# Nanobody edits against an N-acetyltransferase domain-containing protein

Target, an N-acetyltransferase domain-containing protein: MTLRLAEVTAADFDAAIDLKVHPAQEHLVAPVVKSLAEAFVYPGIAWPRLIFDGDRLVGFLMAFLDIDFAGDGTGTDIRSGLWRLNIAAGEQGRGYGRFAVEAVAAEIRRRGGNRLTATWHSGEDGPERFYLRLGFRLTGEMSGDQVVGELALD

Starting nanobody (VHH), numbered sequentially like the target: QVQLQESGGGLVQAGGSLRLSCAASGSTIGLFTMGWYRQAPGKQRELVAHSNIFEITKYADSVKGRFTISRDNAKNTVYLQMNSLKPEDTAVYYCNAYVIYTPSTSEQYWGQGTQVTVSS

Folding the sequences together gives this model.
Amino acid sequence: MTLRLAEVTAADFDAAIDLKVHPAQEHLVAPVVKSLAEAFVYPGIAWPRLIFDGDRLVGFLMAFLDIDFAGDGTGTDIRSGLWRLNIAAGEQGRGYGRFAVEAVAAEIRRRGGNRLTATWHSGEDGPERFYLRLGFRLTGEMSGDQVVGELALD
Amino acid sequence: QVQLQESGGGLVQAGGSLRLSCAASGSTIGLFTMGWYRQAPGKQRELVAHSNIFEITKYADSVKGRFTISRDNAKNTVYLQMNSLKPEDTAVYYCNAYVIYTPSTSEQYWGQGTQVTVSS
């Protein structure tokens, strides 16, 4: 009902790092503690947020912002997107994933971006249906063994 | 401070294979765009392959289907597998790390290079 993002603070730290995805999904996403360590060392490009439904912690997301995908500093392929999405076990199927994507999209738009990049495992036990239903299109690129998808934001 | 050390270069006959390695120290490569560049005598340094922090890879057209970039994060090492080598692949090959600190702040680090010579 009252979905919101929050920054991770000292008050929420233990709850955040204890957040567990469903055991079947553990191989699909890094634990929150790793994402927070990455955000600590890359504070200008990692954008971590907790997902609350009222006072209940239901998930965690981390966006990446304005990364040079050309890989050479030329600025010819700058992308933002969804880096991590951890929905608490037992909280799937309640629209929290959609909220997370929409919240990242809103932040990208505020920063002047017009697309949202995500990667996922394409196998039957992965989240491909979720991303496709949200309007992502495959780019044809691969990210390791994951596919790359893109959501247009206009 | 990131330091990069290439190895695995050498002399090989046309049609042969080599595997280059680039060992990194001073930081983990998991958050870097890692790449291989090459420079032949009298030519500008050119991109051969790179793998960004999401392991999305890009290759120069001249090497697609023959070269493969990969990472081993446990060994803090990036590799370039070079198959079906041609005399025109002869060059000094350099490892590169592209480090993003903020959206507006980045640095590059280069190895010393390793010579690859492909004889006919």

All complexes are modeled, and the binding outcomes drawn from them are predictions, not measurements.

## CDR2 beside the target's A70

H50N, in the binder's CDR2, gives a predicted gain over the starting design and becomes the current lead. Histidine and asparagine both hydrogen-bond to the backbone of target A70, so the local contact does not explain the difference. The gain may arise in CDR3, where binder Y101 acquires a backbone-to-backbone hydrogen bond with target G44.

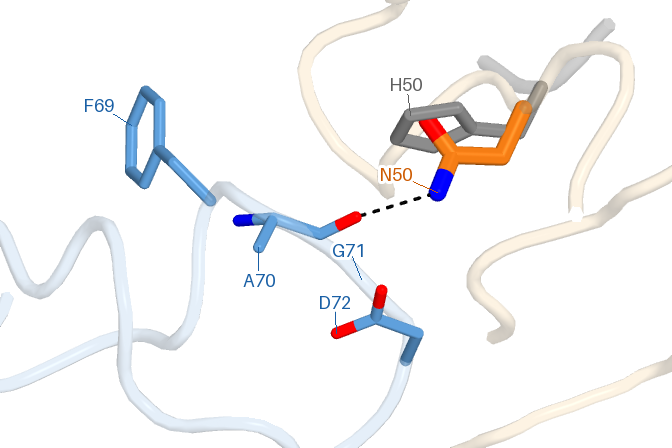
H50N near target F69, A70, G71 and D72, with the old side chain gray, the new one orange and target residues blue. Each close-up shows one of several predicted models, with close polar atoms joined by dashes; the text counts only contacts that most of the models share.

## CDR1 and the target's V41–P43 stretch

L31V is disfavored by the calculation, and the current lead keeps leucine. Both residues pack on target Y42 and hydrogen-bond to it through their backbone, but the variant loses the bond between binder Y101 and target G44. Valine, shorter and branched closer to the backbone, may subtly alter how the binder sits.

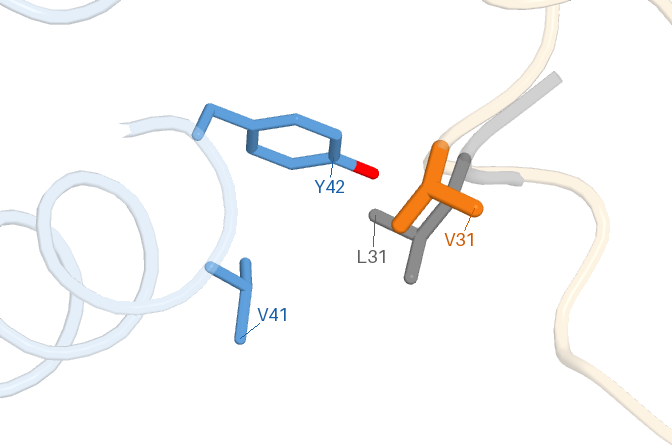
L31V beside target V41 and Y42.

I29T outperforms the current lead in silico by a large margin and replaces it. The isoleucine has no steady target contact, whereas threonine packs on target V41, and the surrounding contacts reorganize. Binder G30 gains a backbone-to-backbone hydrogen bond with V41, and binder F32 packs on target I45 and I67. In exchange, binder L31 leaves target Y42 and binder F54 leaves I67. A smaller, more polar residue at 29 probably lets CDR1 settle into a better fit.

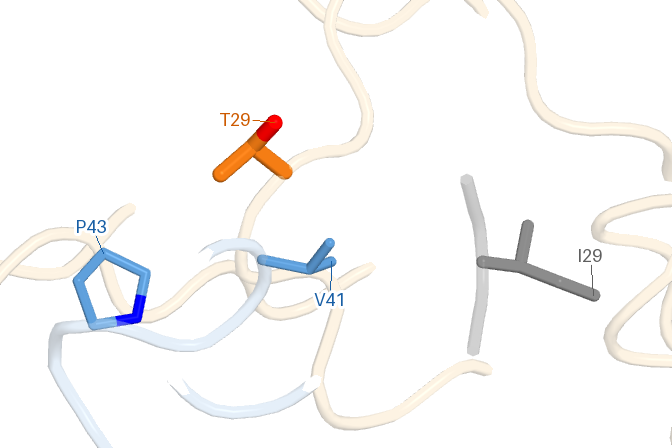
I29T near target V41 and P43, with the old binder laid onto the new pose.

T29S makes no appreciable difference to the prediction, so threonine stays. Serine lacks threonine's methyl group and only grazes target V41, while binder T33 and Y98 lose their packing on target G71 and G73, respectively. This tolerance suggests that the earlier gain owes more to replacing the bulky isoleucine than to threonine's own contact with V41.

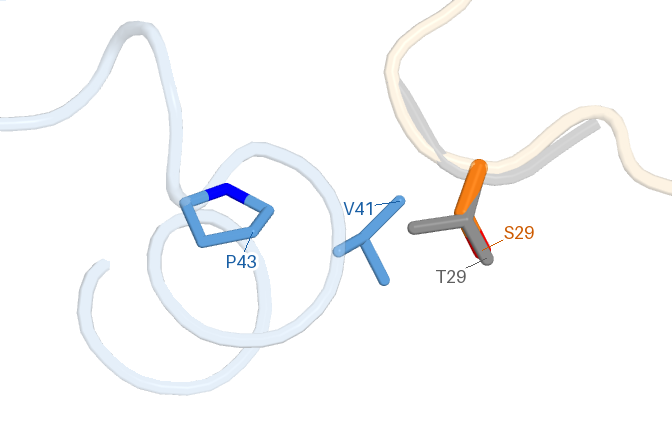
T29S near target V41 and P43.

## CDR3 and the target's I45, I67 and D72

I100W produces a large predicted loss and is not kept. Isoleucine rests against target G44, I45 and I67, while tryptophan retains I67 but trades the others for D68. CDR1 also suffers: binder T29 and G30 lose their contacts with target V41, and binder F32 comes off target F69. The broad indole ring is probably too big for this nonpolar site and displaces the neighboring loop.

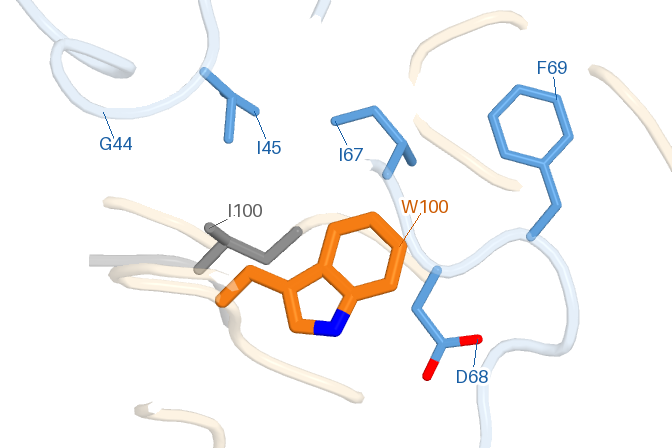
I100W among target G44, I45, I67, D68 and F69.

With Q108R, the calculation is essentially unchanged, and the current lead retains glutamine. Arginine preserves the packing on target D72 and adds a hydrogen bond to the backbone of target G71, but forms no salt bridge with the nearby aspartate. Binder T33 and Y98 again lose their packing on target G71 and G73, which may offset the new bond.

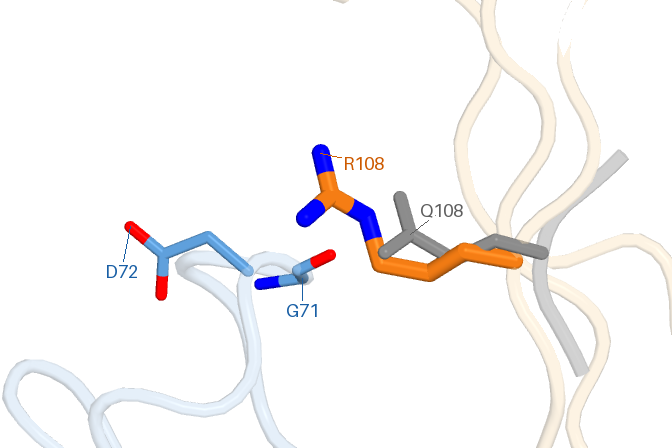
Q108R beside target G71 and D72.

## CDR2 and the target's aromatic patch

F54N underperforms in silico by a wide margin and is set aside. Phenylalanine packs on target F64, F69 and W83, while its backbone hydrogen-bonds to target S143. With asparagine, the model finds no reliable placement for the binder, so new contacts cannot be assigned. A small polar amide is a poor substitute for a ring among aromatic side chains, and the result suggests that F54 anchors the interface.

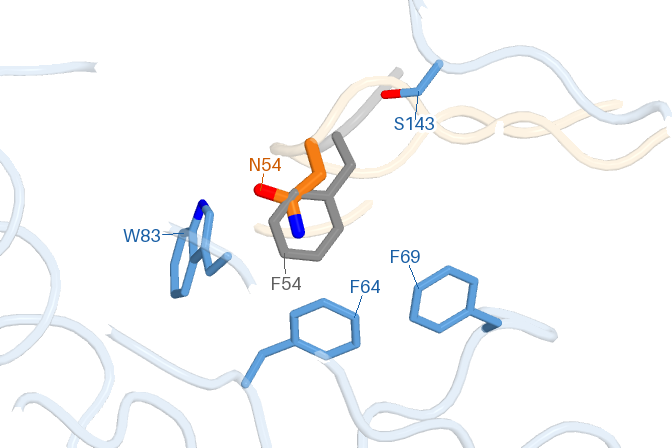
F54N with target F64, F69, W83 and S143.

## CDR1 beside the target's F69–G71 loop

T33L is favored by the calculation and is carried into the current lead, alongside H50N and I29T. Threonine packs on target G71, whereas leucine only brushes F69, A70 and G71. Binder Q108 gains a hydrogen bond to the G71 backbone. However, binder N50 loses its bond to target A70, and binder I56 and Y98 lose packing on target F69 and G73, respectively. These mixed changes offer no clear explanation for the gain.

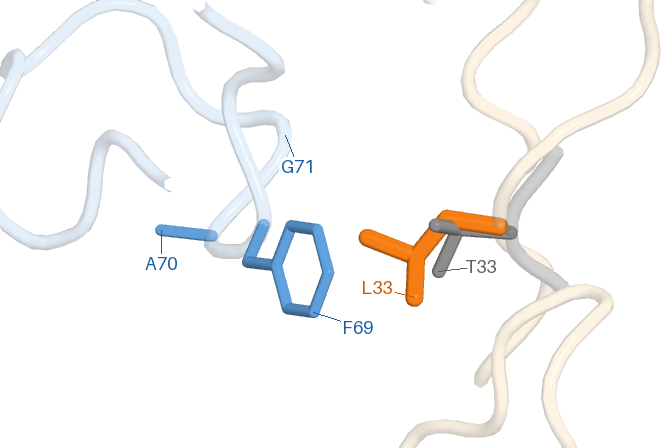
T33L beside target F69, A70 and G71.

## Around the target's G44 and G144 loops

E55T, in CDR2, yields neither a predicted gain nor a loss, and glutamate remains. Glutamate packs on target G144 and shares a backbone-to-backbone hydrogen bond with it. Threonine gives up the packing but still hydrogen-bonds to the G144 backbone. A bond to this loop may therefore matter more than side-chain length or negative charge.

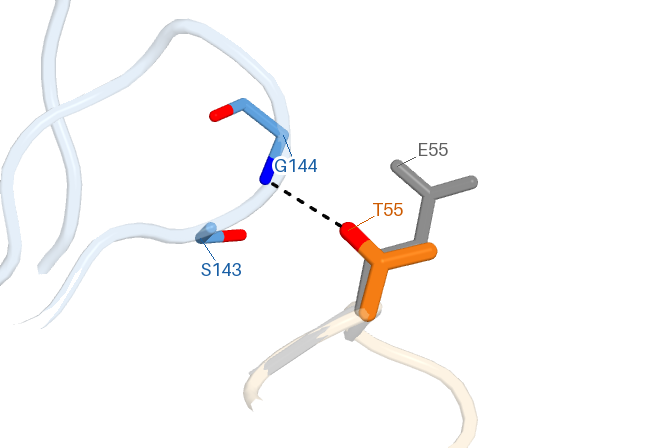
E55T near target S143 and G144.

The calculation is indifferent to T102S, which is not adopted. Threonine and serine at this CDR3 position both make only glancing contact with target G44, so the deleted methyl group probably contributes little to the interface.

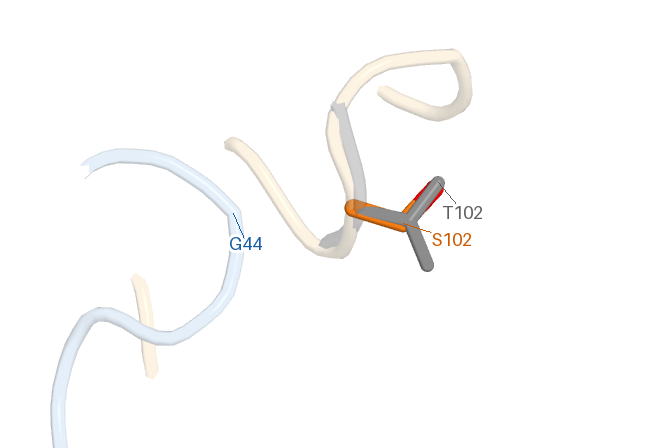
T102S near target G44.

T57V, in CDR2, performs on a par with the current lead in silico, so threonine is retained. The edit swaps a hydroxyl for a methyl group while preserving the shape. Both residues lie at the very edge of contact with target M142, apparently too far away for polarity to matter.

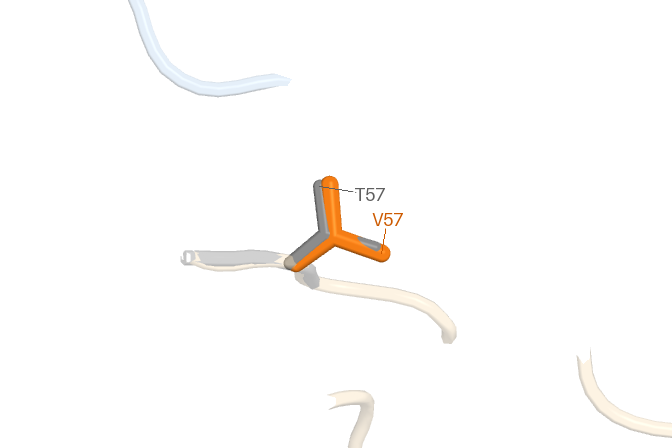
T57V, with no target residue close enough to be drawn.

## CDR2 and the target's E141–V148 segment

I56H leaves the prediction about where it was and is not carried forward. Isoleucine packs on target S143 and V148, whereas histidine packs on target F69 and hydrogen-bonds to target E141. Binder F54 meanwhile loses its backbone bond to S143. The imidazole's new interactions seem to roughly balance those surrendered.

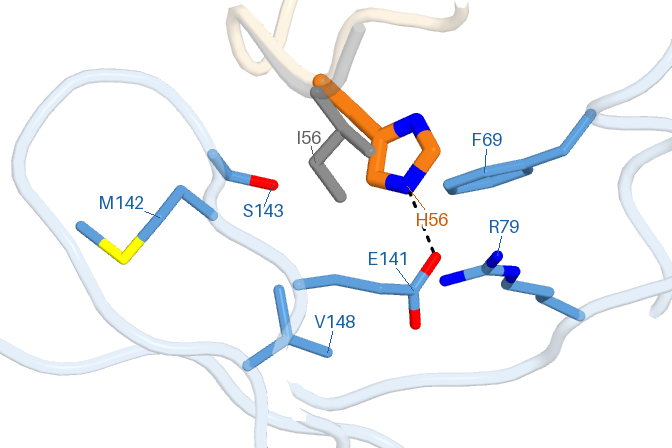
I56H among target F69, R79, E141, M142, S143 and V148.

For I56V, the computed outcome again matches the current lead, which keeps isoleucine. Valine, one carbon smaller, still packs on target S143 but no longer reaches V148. The V148 contact thus appears dispensable.

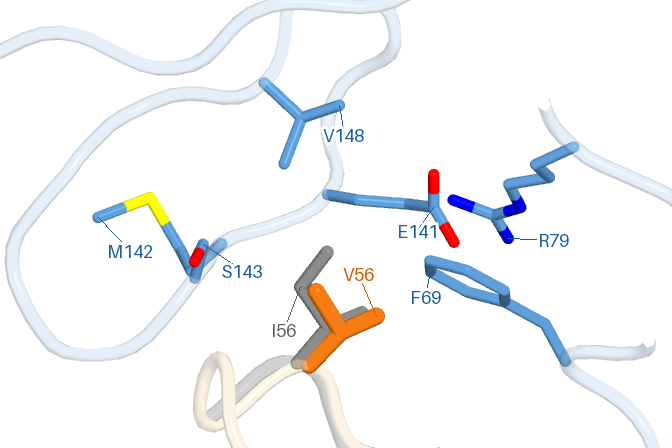
I56V among target F69, R79, E141, M142, S143 and V148.

I56L is neither favored nor disfavored, and isoleucine stays. Moving the side-chain branch outward preserves packing on target S143 and exchanges V148 for F69. Together, the variants at position 56 suggest an accommodating site, where medium-sized side chains can find different partners of similar value.

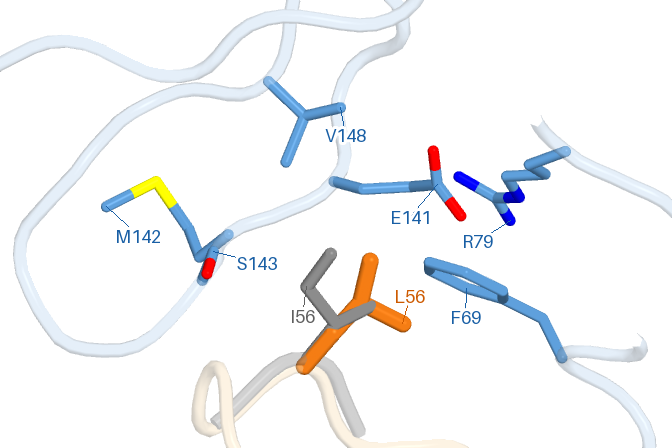
I56L among target F69, R79, E141, M142, S143 and V148.

## CDR3 between the target's G44 and D72

Y98H brings a predicted loss, so the current lead keeps tyrosine. Tyrosine packs on both target D68 and G71, while histidine retains only D68. Glycine leaves its backbone exposed to a flat ring, and the smaller imidazole probably cannot span enough of this loop to cover it.

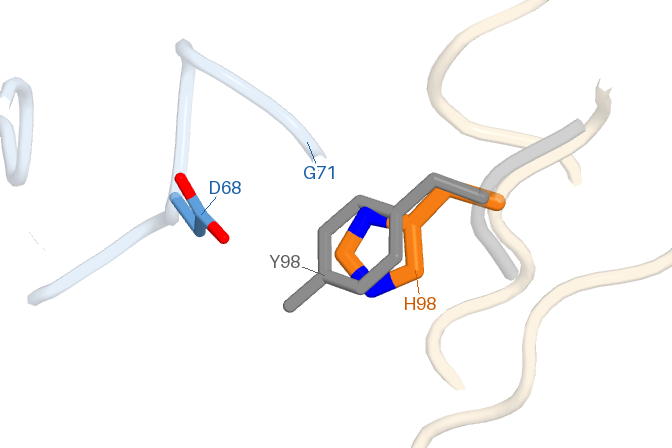
Y98H beside target D68 and G71.

Q108R, now made in the presence of T33L, again leaves the prediction level and is not kept. In this background, glutamine already hydrogen-bonds to the backbone of target G71. Arginine maintains that bond and adds packing on target D72. Across both backgrounds, a positive charge beside this aspartate shows no computed advantage.

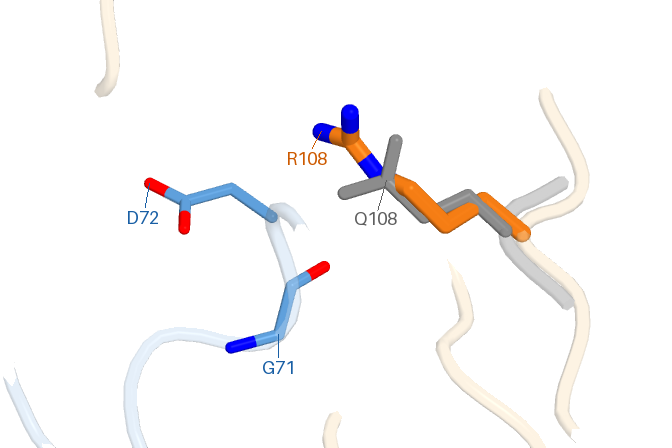
Q108R in the T33L background, beside target G71 and D72.

P103S has no evident effect in silico, and proline is retained. Either residue only skims target G44. Serine allows the backbone more freedom, so the result suggests that the modeled interface does not depend on proline's rigidity at this point in CDR3.

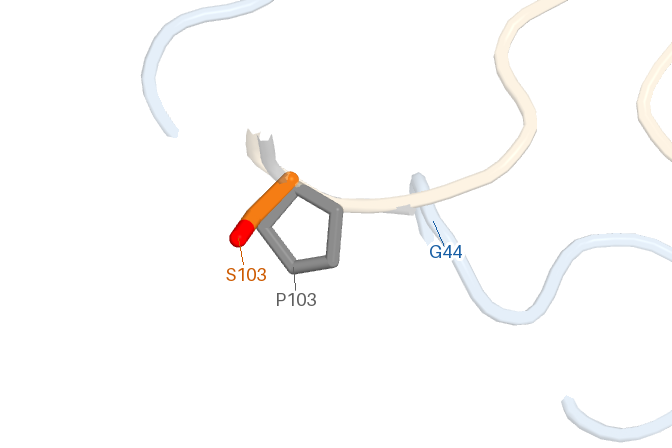
P103S near target G44.

I100E underperforms the current lead in silico and is dropped. Glutamate still packs on target G44 and I45 but loses I67, and new packing of binder T29 on target P43 does not make up the difference. A carboxylate is likely to be costly beside nonpolar side chains with no compensating charge. Taken with I100W, this points to a site that prefers a moderately sized hydrophobic residue.

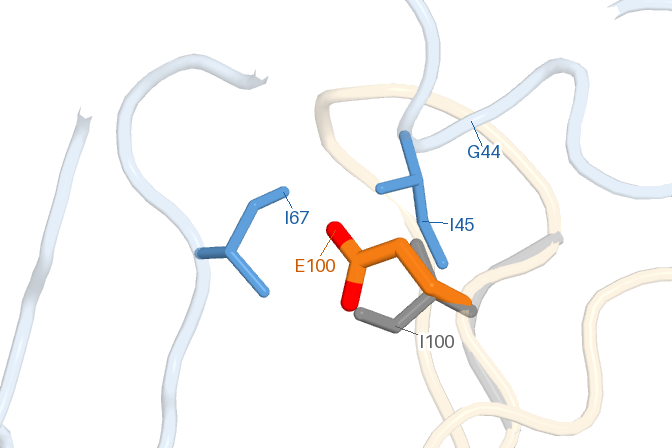
I100E among target G44, I45 and I67.

## The resulting interface

The best design overall carries I29T, T33L and H50N. It shows a large predicted gain over the starting nanobody, and its interface is modeled with confidence.

Final sequence: QVQLQESGGGLVQAGGSLRLSCAASGSTTGLFLMGWYRQAPGKQRELVANSNIFEITKYADSVKGRFTISRDNAKNTVYLQMNSLKPEDTAVYYCNAYVIYTPSTSEQYWGQGTQVTVSS

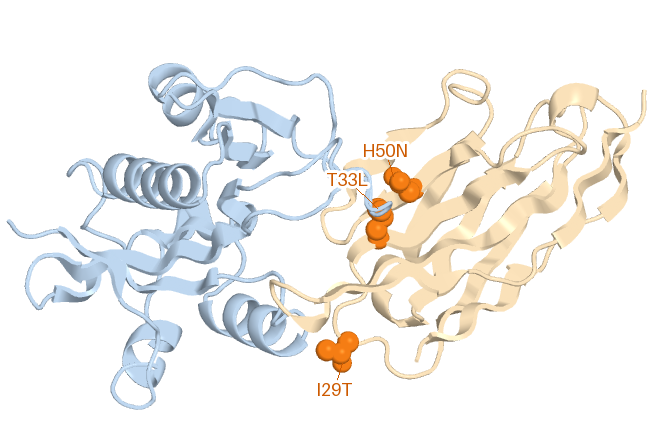
The whole final complex, with the target pale blue, the binder pale orange and side chains that differ from the start as orange spheres.

## What the predictions favor against this target

The predictions favor matching side-chain size and character to the target's nonpolar patches. Binder position 54 calls for an aromatic ring against target F64, F69 and W83, with neighboring binder I53 packing on target Y42 and W83. Position 100 calls for a medium aliphatic side chain against target G44, I45 and I67. At position 98, tyrosine covers target D68 and G71 and is preferred to histidine.

In CDR1, the calculation favors a small hydroxyl-bearing residue at 29. With threonine there, binder G30 hydrogen-bonds to the backbone of target V41, and binder F32 packs on target I45, I67 and F69. Leucine at 33 and asparagine at 50 are also favored, although their direct contacts do not explain why.

Binder positions 55, 56 and 108 contact the target but tolerate the substitutions tried, as do the peripheral positions 57, 102 and 103. The predictions argue against a small polar residue at 54, a bulky or acidic one at 100, a smaller ring at 98 and isoleucine at 29. Valine at 31 is also disfavored, though only tested before CDR1 rearranges. An added hydrogen bond or contact does not by itself bring a predicted gain, so each edit is best judged by its effect on the whole interface.